Biochemist: A valine on one strand of our target offers its backbone for hydrogen bonding. The target is a DRTGG domain-containing protein from Thermotogota, and the binder is a nanobody.

Target: MKLSEILQELKATVLANPHLVDQLEFEYVAASDLMSDVLAIARPNMLLLTGLSTPQVVRTADVVGLKAVVITRRDVVPEETIKLAQACGIVLAVTKMTMFEACGRLYCKRLKPIWEV

Starting nanobody: QVQLVESGGGLVQPGGSLRLSCAASGFTFGVILMNWVRQPPGKGLEWVSAISSDGDSTYYADSVEGRFTIIRDNDKKMVYLQMTSLKTEDTAVYYCARVLAGIGYDYLEGFEPEGQGTQVTVSS

Here is the predicted structure of the unmutated complex.
Amino acid sequence: MKLSEILQELKATVLANPHLVDQLEFEYVAASDLMSDVLAIARPNMLLLTGLSTPQVVRTADVVGLKAVVITRRDVVPEETIKLAQACGIVLAVTKMTMFEACGRLYCKRLKPIWEV
Amino acid sequence: QVQLVESGGGLVQPGGSLRLSCAASGFTFGVILMNWVRQPPGKGLEWVSAISSDGDSTYYADSVEGRFTIIRDNDKKMVYLQMTSLKTEDTAVYYCARVLAGIGYDYLEGFEPEGQGTQVTVSS
Repeated sequence: MKLSEILQELKATVLANPHLVDQLEFEYVAASDLMSDVLAIARPNMLLLTGLSTPQVVRTADVVGLKAVVITRRDVVPEETIKLAQACGIVLAVTKMTMFEACGRLYCKRLKPIWEV
Repeated sequence: QVQLVESGGGLVQPGGSLRLSCAASGFTFGVILMNWVRQPPGKGLEWVSAISSDGDSTYYADSVEGRFTIIRDNDKKMVYLQMTSLKTEDTAVYYCARVLAGIGYDYLEGFEPEGQGTQVTVSS
């Protein structure tokens, strides 16, 4: 599924690297506020949904090679988080939508969950 | 190809009004936070206003709050800046921008405008 379509489905706003949005597609989505789980289960074509807005989210995404992060229940995030996403080439977006609704909408669009395989 | 085309600038007297327009093409407009930034004569770029992708959240620099209104039309891929009660310090080249400069912060270091801008001159 194209990232632009995912972001429209989530009513999201891109805060970093808008020029990369139209070049990205995702097969998998994971939702987690636990960055140790993200490190353990990440896949290259995975989109991360999280409620965390600290720079650690972006550092974790960068370490595992993620290309996009959507932060739920936010309209703004700390400056340092945005700057780090810009520097790492990671698309950073926000949605006012809750984690549950965001997950539910993407499940209905047939994006695949991450699970133990 | 990404394009941002600003228009609607001109010469006005203090207390006057102008409406700036920005036509966008070549990207998925409806998911991008859109900004107005300006460059006063002999000065660096300063952030003016931002609008969320759905238009529900608007943000303004303290110097323009209450006088300027940012608006978007996602169907037409347009951003507008309605300016009222214009002051001589509002004289600048105005650009619309996709890059988030941070709401109310000096994040414009290294920013390059994607459009040519539109000149606003406020003079008695």

How do they meet?

Structural biologist: Every structure here is a prediction, and effects on binding are computed from those models, not measured. Numbering runs sequentially along each chain, without an antibody scheme. That valine, target Val14, pairs backbones with binder Val31. Binder Thr28 hydrogen-bonds to target Asp22, and binder Ser53 to target Ala12 and Thr13.

Biochemist: What comes of changing the nanobody's isoleucine 32 to tyrosine and tyrosine 107 to arginine?

Structural biologist: The predicted effect is strongly negative, with no reliable complex. Binder Ile32 rests against target Val14 and Pro18, where a tyrosine may not fit, and binder Tyr107 hydrogen-bonds to target Glu79. This trial cannot separate the replacements.

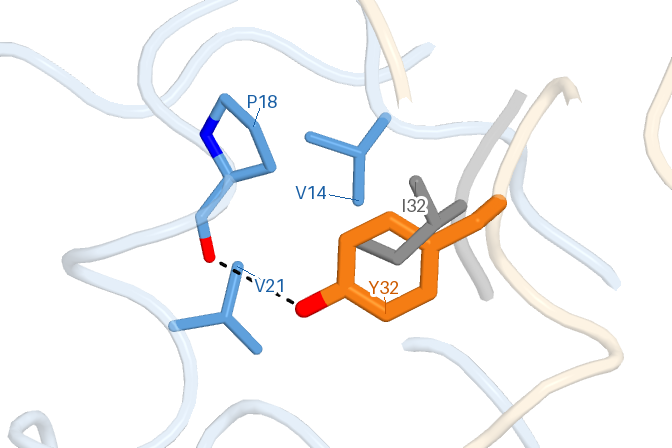
Isoleucine 32 to tyrosine beside target Val14, Pro18 and Val21, with the old side chain gray, the new one orange and target residues blue. Only one of the repeated predictions is pictured each time, with dashes for its possible hydrogen bonds; some don't hold up in repeat predictions, and the text doesn't count them.

Biochemist: And glycine 30 to aspartate?

Structural biologist: That has a positive predicted effect and gives us a new working design. Glycine has no lasting contact, whereas aspartate lies against target Gln8 and hydrogen-bonds to it, a natural pairing of carboxylate and amide. Binder Leu33 also gains a backbone bond to target Val14.

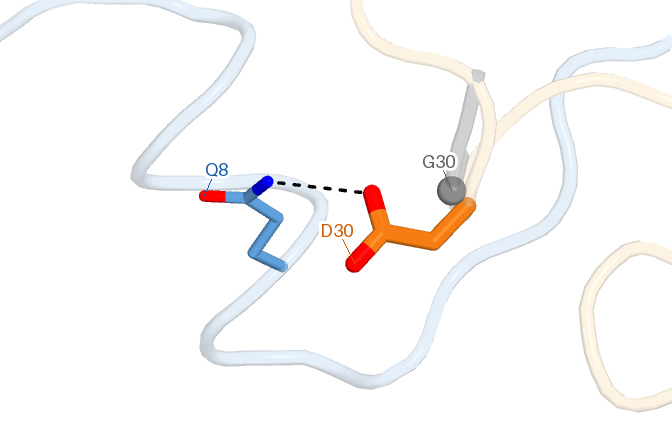
Glycine 30 to aspartate, with target Gln8.

Biochemist: Phenylalanine 27 to leucine, with isoleucine 103 to leucine?

Structural biologist: The prediction is negative, and the nanobody's placement becomes uncertain. Its Phe27 only grazes target Asp22 and its Ile103 has no regular partner, so contacts explain little.

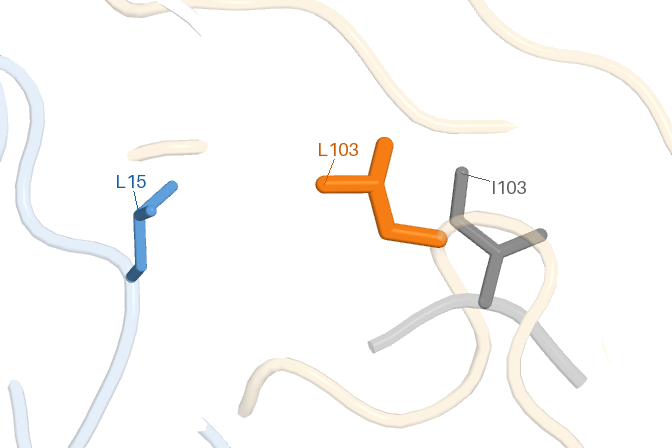
Isoleucine 103 to leucine, with target Leu15.

Biochemist: What about tyrosine 59 to lysine?

Structural biologist: The predicted effect is neutral, so tyrosine stays. Its contact with target Val76 disappears, as does binder Leu33's backbone bond, suggesting neither is essential.

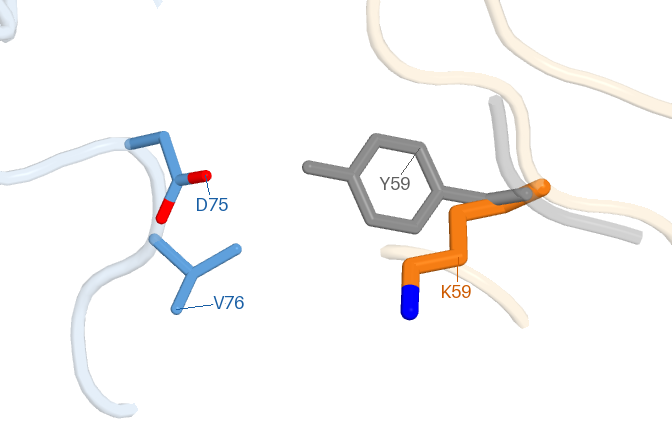
Tyrosine 59 to lysine, with target Asp75 and Val76.

Biochemist: Valine 99 to threonine?

Structural biologist: A negative predicted effect, with no dependable arrangement of the chains. The valine sits against target Pro18. Threonine is similarly shaped but trades a methyl for a hydroxyl, which probably suits that nonpolar ring less well.

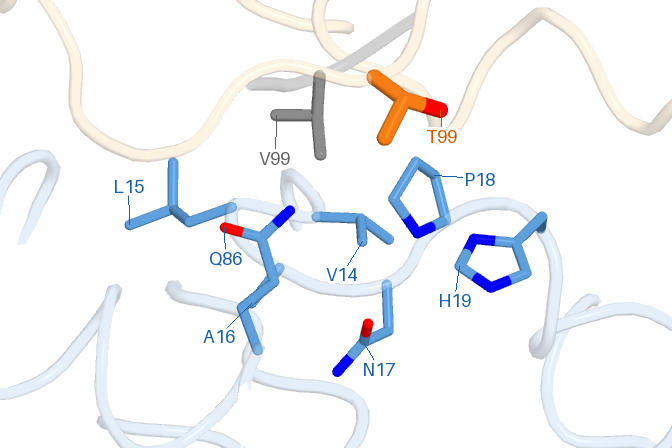
Valine 99 to threonine, with target residues around Pro18.

Biochemist: How does isoleucine 103 to proline fare?

Structural biologist: Its predicted effect is positive, and proline joins the working design. Neither residue consistently touches the target, so contacts don't explain it. Proline may restrain the loop in a useful shape.

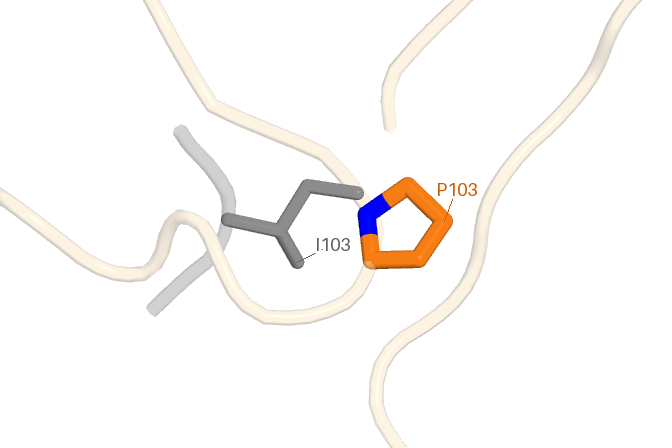
Isoleucine 103 to proline, with the old binder laid onto the new pose and no target residue close enough to draw.

Biochemist: Serine 53 to threonine, together with tyrosine 105 to phenylalanine?

Structural biologist: The computed effect is strongly negative, and no convincing complex emerges. Binder Ser53 hydrogen-bonds to the target's Thr13 and Ala12 backbone, and an extra methyl could crowd that network. Binder Tyr105 merely brushes target Val76 and Glu79. I suspect the threonine, but it isn't tested alone.

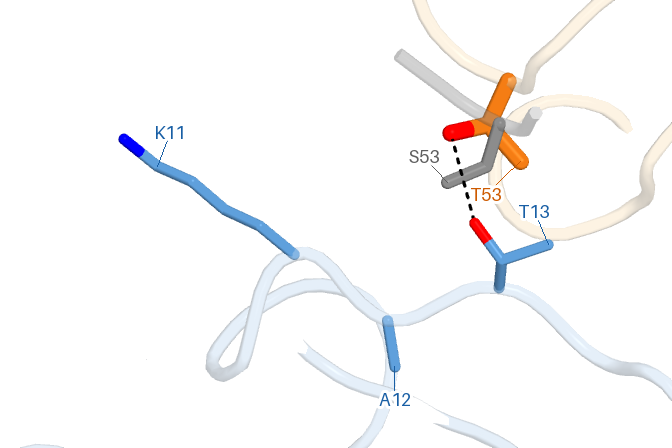
Serine 53 to threonine, with target Lys11, Ala12 and Thr13.

Biochemist: Serine 52 to histidine and tyrosine 107 to glutamine?

Structural biologist: Together they are predicted to be neutral, and neither is kept. Serine skims target Thr13, while histidine settles against it and bonds to the backbone of target Asp75. Tyrosine now lies against target Lys83 and Gln86, and glutamine keeps only the lysine. Binder Asp54 gains a salt bridge to target Lys96, so added contacts need not mean improvement.

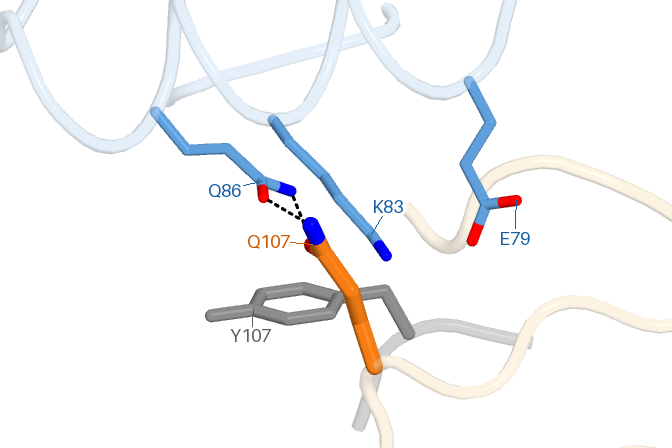
Tyrosine 107 to glutamine, with target Glu79, Lys83 and Gln86.

Biochemist: Threonine 28 to asparagine, plus tyrosine 105 to phenylalanine?

Structural biologist: That pair has a large negative predicted effect, leaving no trustworthy placement. Binder Thr28 fits against target Ser4 and Gln8 while bonding to target Asp22 through backbone and side chain. Asparagine may miss that geometry, though the phenylalanine could contribute.

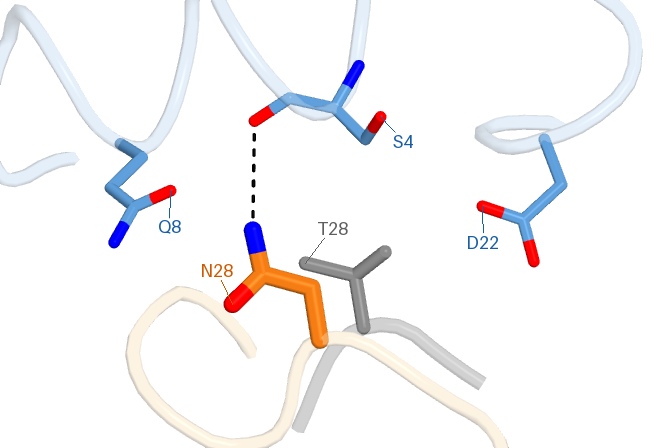
Threonine 28 to asparagine, with target Ser4, Gln8 and Asp22.

Biochemist: What about returning aspartate 30 to glycine?

Structural biologist: The predicted effect is negative. The bond to target Gln8 goes, leaving a faint touch on target Ala12. Binder Leu33 also loses its backbone bond, and binder Arg98 its contact with target Pro18, so aspartate may help seat the wider interface.

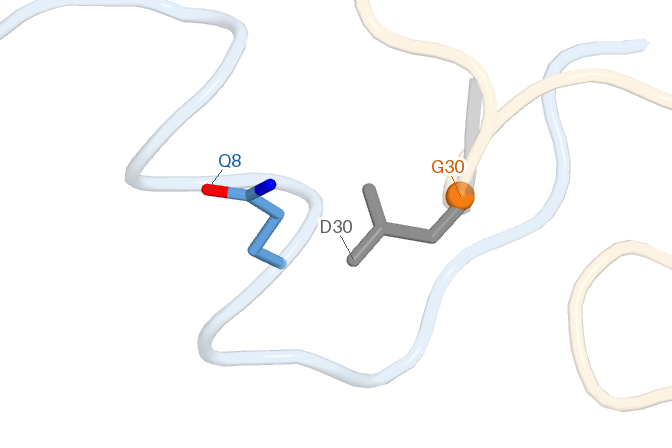
Aspartate 30 to glycine, with target Gln8.

Biochemist: And tyrosine 107 to arginine alone?

Structural biologist: Neutral in the prediction, and not adopted. Arginine hydrogen-bonds to target Gln86 but brings positive charge near target Lys83, while binder Asp54 and Asp56 gain salt bridges to target Lys96. These may offset each other. That tolerance points to binder Tyr32 as the first trial's problem, although the background differs.

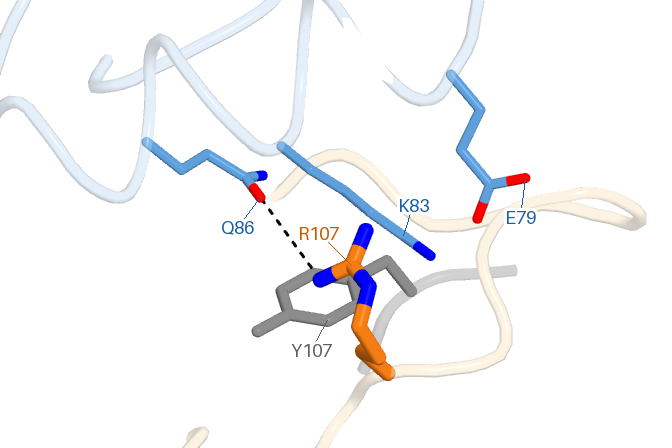
Tyrosine 107 to arginine, with target Glu79, Lys83 and Gln86.

Biochemist: Aspartate 30 to serine?

Structural biologist: Here the modelled effect is negative. Serine still hydrogen-bonds to target Gln8 but no longer nestles against it, so aspartate's size or charge seems to matter too.

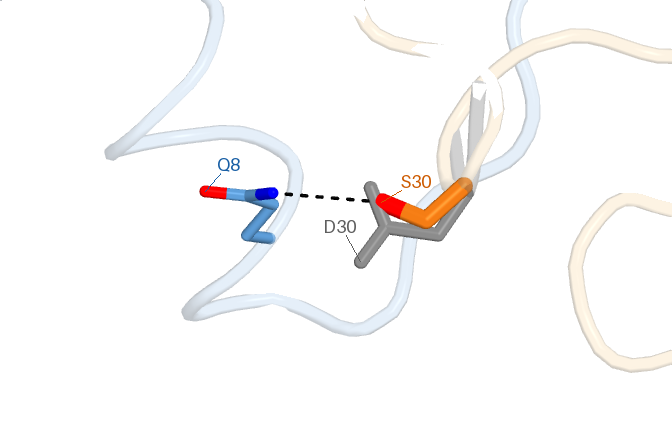
Aspartate 30 to serine, with target Gln8.

Biochemist: Tyrosine 105 to phenylalanine, with tyrosine 107 to aspartate?

Structural biologist: Their predicted effect is negative. Phenylalanine leans on target Glu79 and Lys83, but aspartate loses the old contacts with target Lys83 and Gln86, and may be repelled by that glutamate. Either could be responsible. Still, a complex is modelled with binder Phe105, which casts more suspicion on its earlier companions.

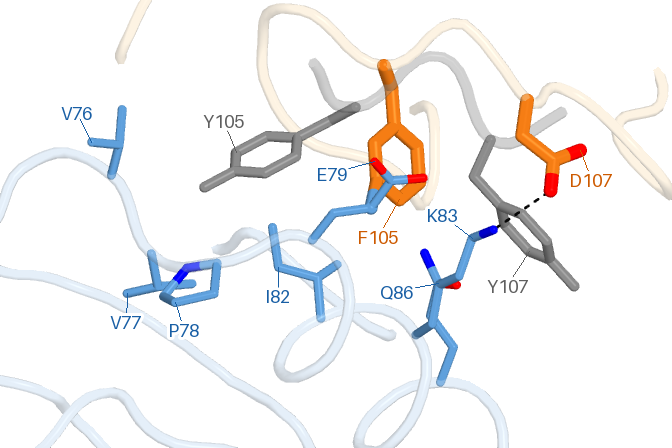
Tyrosine 105 to phenylalanine and tyrosine 107 to aspartate, with target residues including Glu79, Lys83 and Gln86.

Biochemist: What does arginine 98 to glutamine do?

Structural biologist: It has a strongly negative predicted effect, and the docking becomes unreliable. The arginine rests on target Pro18 without a salt bridge to the target, so its reach, or its support of the binder's loop, may be what counts.

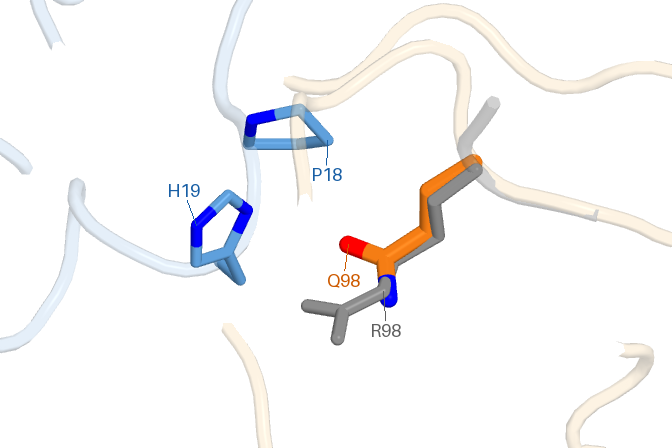
Arginine 98 to glutamine, with the variant laid onto the earlier design's pose beside target Pro18 and His19.

Biochemist: Aspartate 56 to glycine and tyrosine 105 to glycine?

Structural biologist: The prediction comes out negative. Binder position 56 still grazes target Lys96, but the tyrosine's light contacts vanish and binder Thr28 loses touch with target Gln8. Two glycines may loosen the loops.

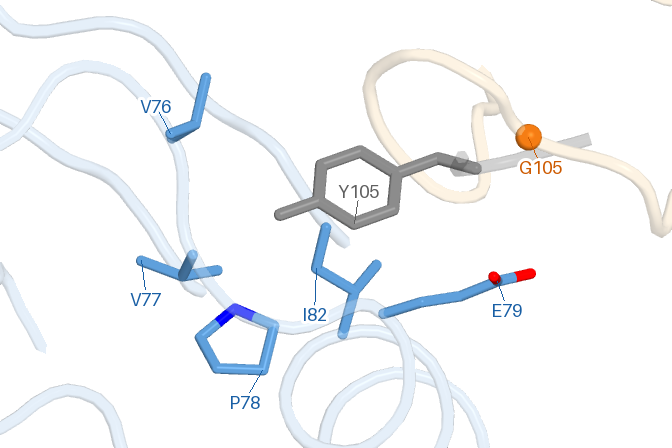
Tyrosine 105 to glycine, with target residues including Val76, Glu79 and Ile82.

Biochemist: Serine 52 to asparagine and tyrosine 107 to leucine?

Structural biologist: The predicted effect is positive, and both enter the working design. Asparagine only skims target Thr13, Asp75 and Lys96, and leucine gives up the tyrosine's contacts. The benefit may be indirect: binder Asp56 gains a salt bridge to target Lys96, and binder Tyr59 a hydrogen bond to target Asp75. Neither replacement can take sole credit.

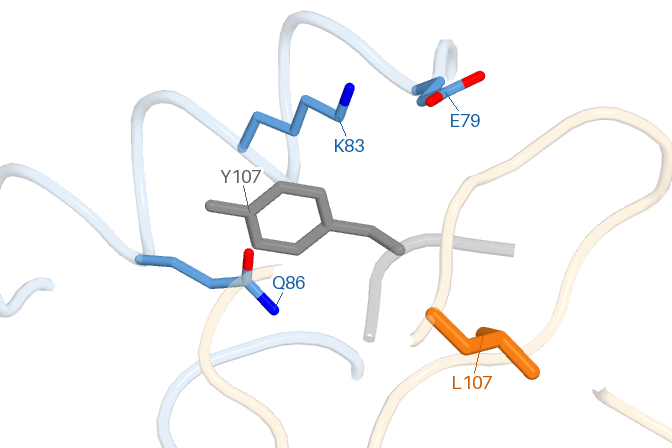
Tyrosine 107 to leucine, with target Glu79, Lys83 and Gln86.

Biochemist: Which design is best overall?

Structural biologist: That one, carrying Asp30, Asn52, Pro103 and Leu107. It ranks far above the start, with a moderately confident predicted interface.

Its sequence: QVQLVESGGGLVQPGGSLRLSCAASGFTFDVILMNWVRQPPGKGLEWVSAINSDGDSTYYADSVEGRFTIIRDNDKKMVYLQMTSLKTEDTAVYYCARVLAGPGYDLLEGFEPEGQGTQVTVSS

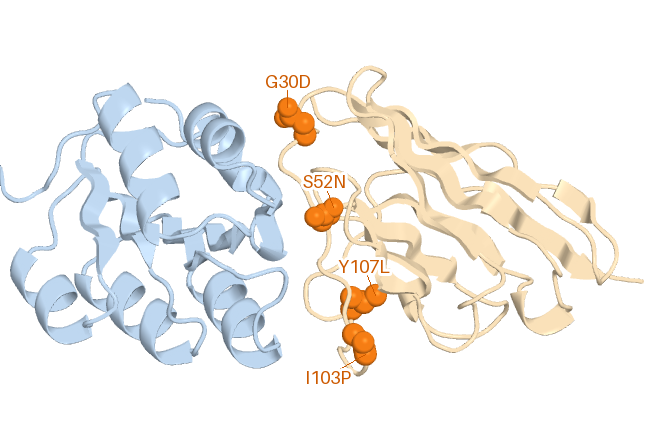
The whole final complex, target pale blue and binder pale orange, with side chains that differ from the start as orange spheres.

Biochemist: So what does this target want from a binder?

Structural biologist: The predictions favor compact hydrogen-bonding residues: Thr28 facing target Asp22, Asp30 facing target Gln8, and Ser53 facing target Ala12 and Thr13. Between them, the binder's nonpolar Val31 and Ile32 meet target Val14, and its long Arg98 reaches target Pro18. At the edge, binder Asp56, Ser57 and Tyr59 offer polar partners to target Asp75 and Lys96.

They also favor proline at binder position 103, and asparagine at 52 paired with leucine at 107. They argue against shrinking the binder's Asp30, shortening its Arg98 or making its Val99 polar. Less certainly, since these replacements come in pairs, they disfavor extra bulk at 32 or 53, asparagine at 28, leucines at 27 and 103, aspartate at 107, and glycines at 56 and 105.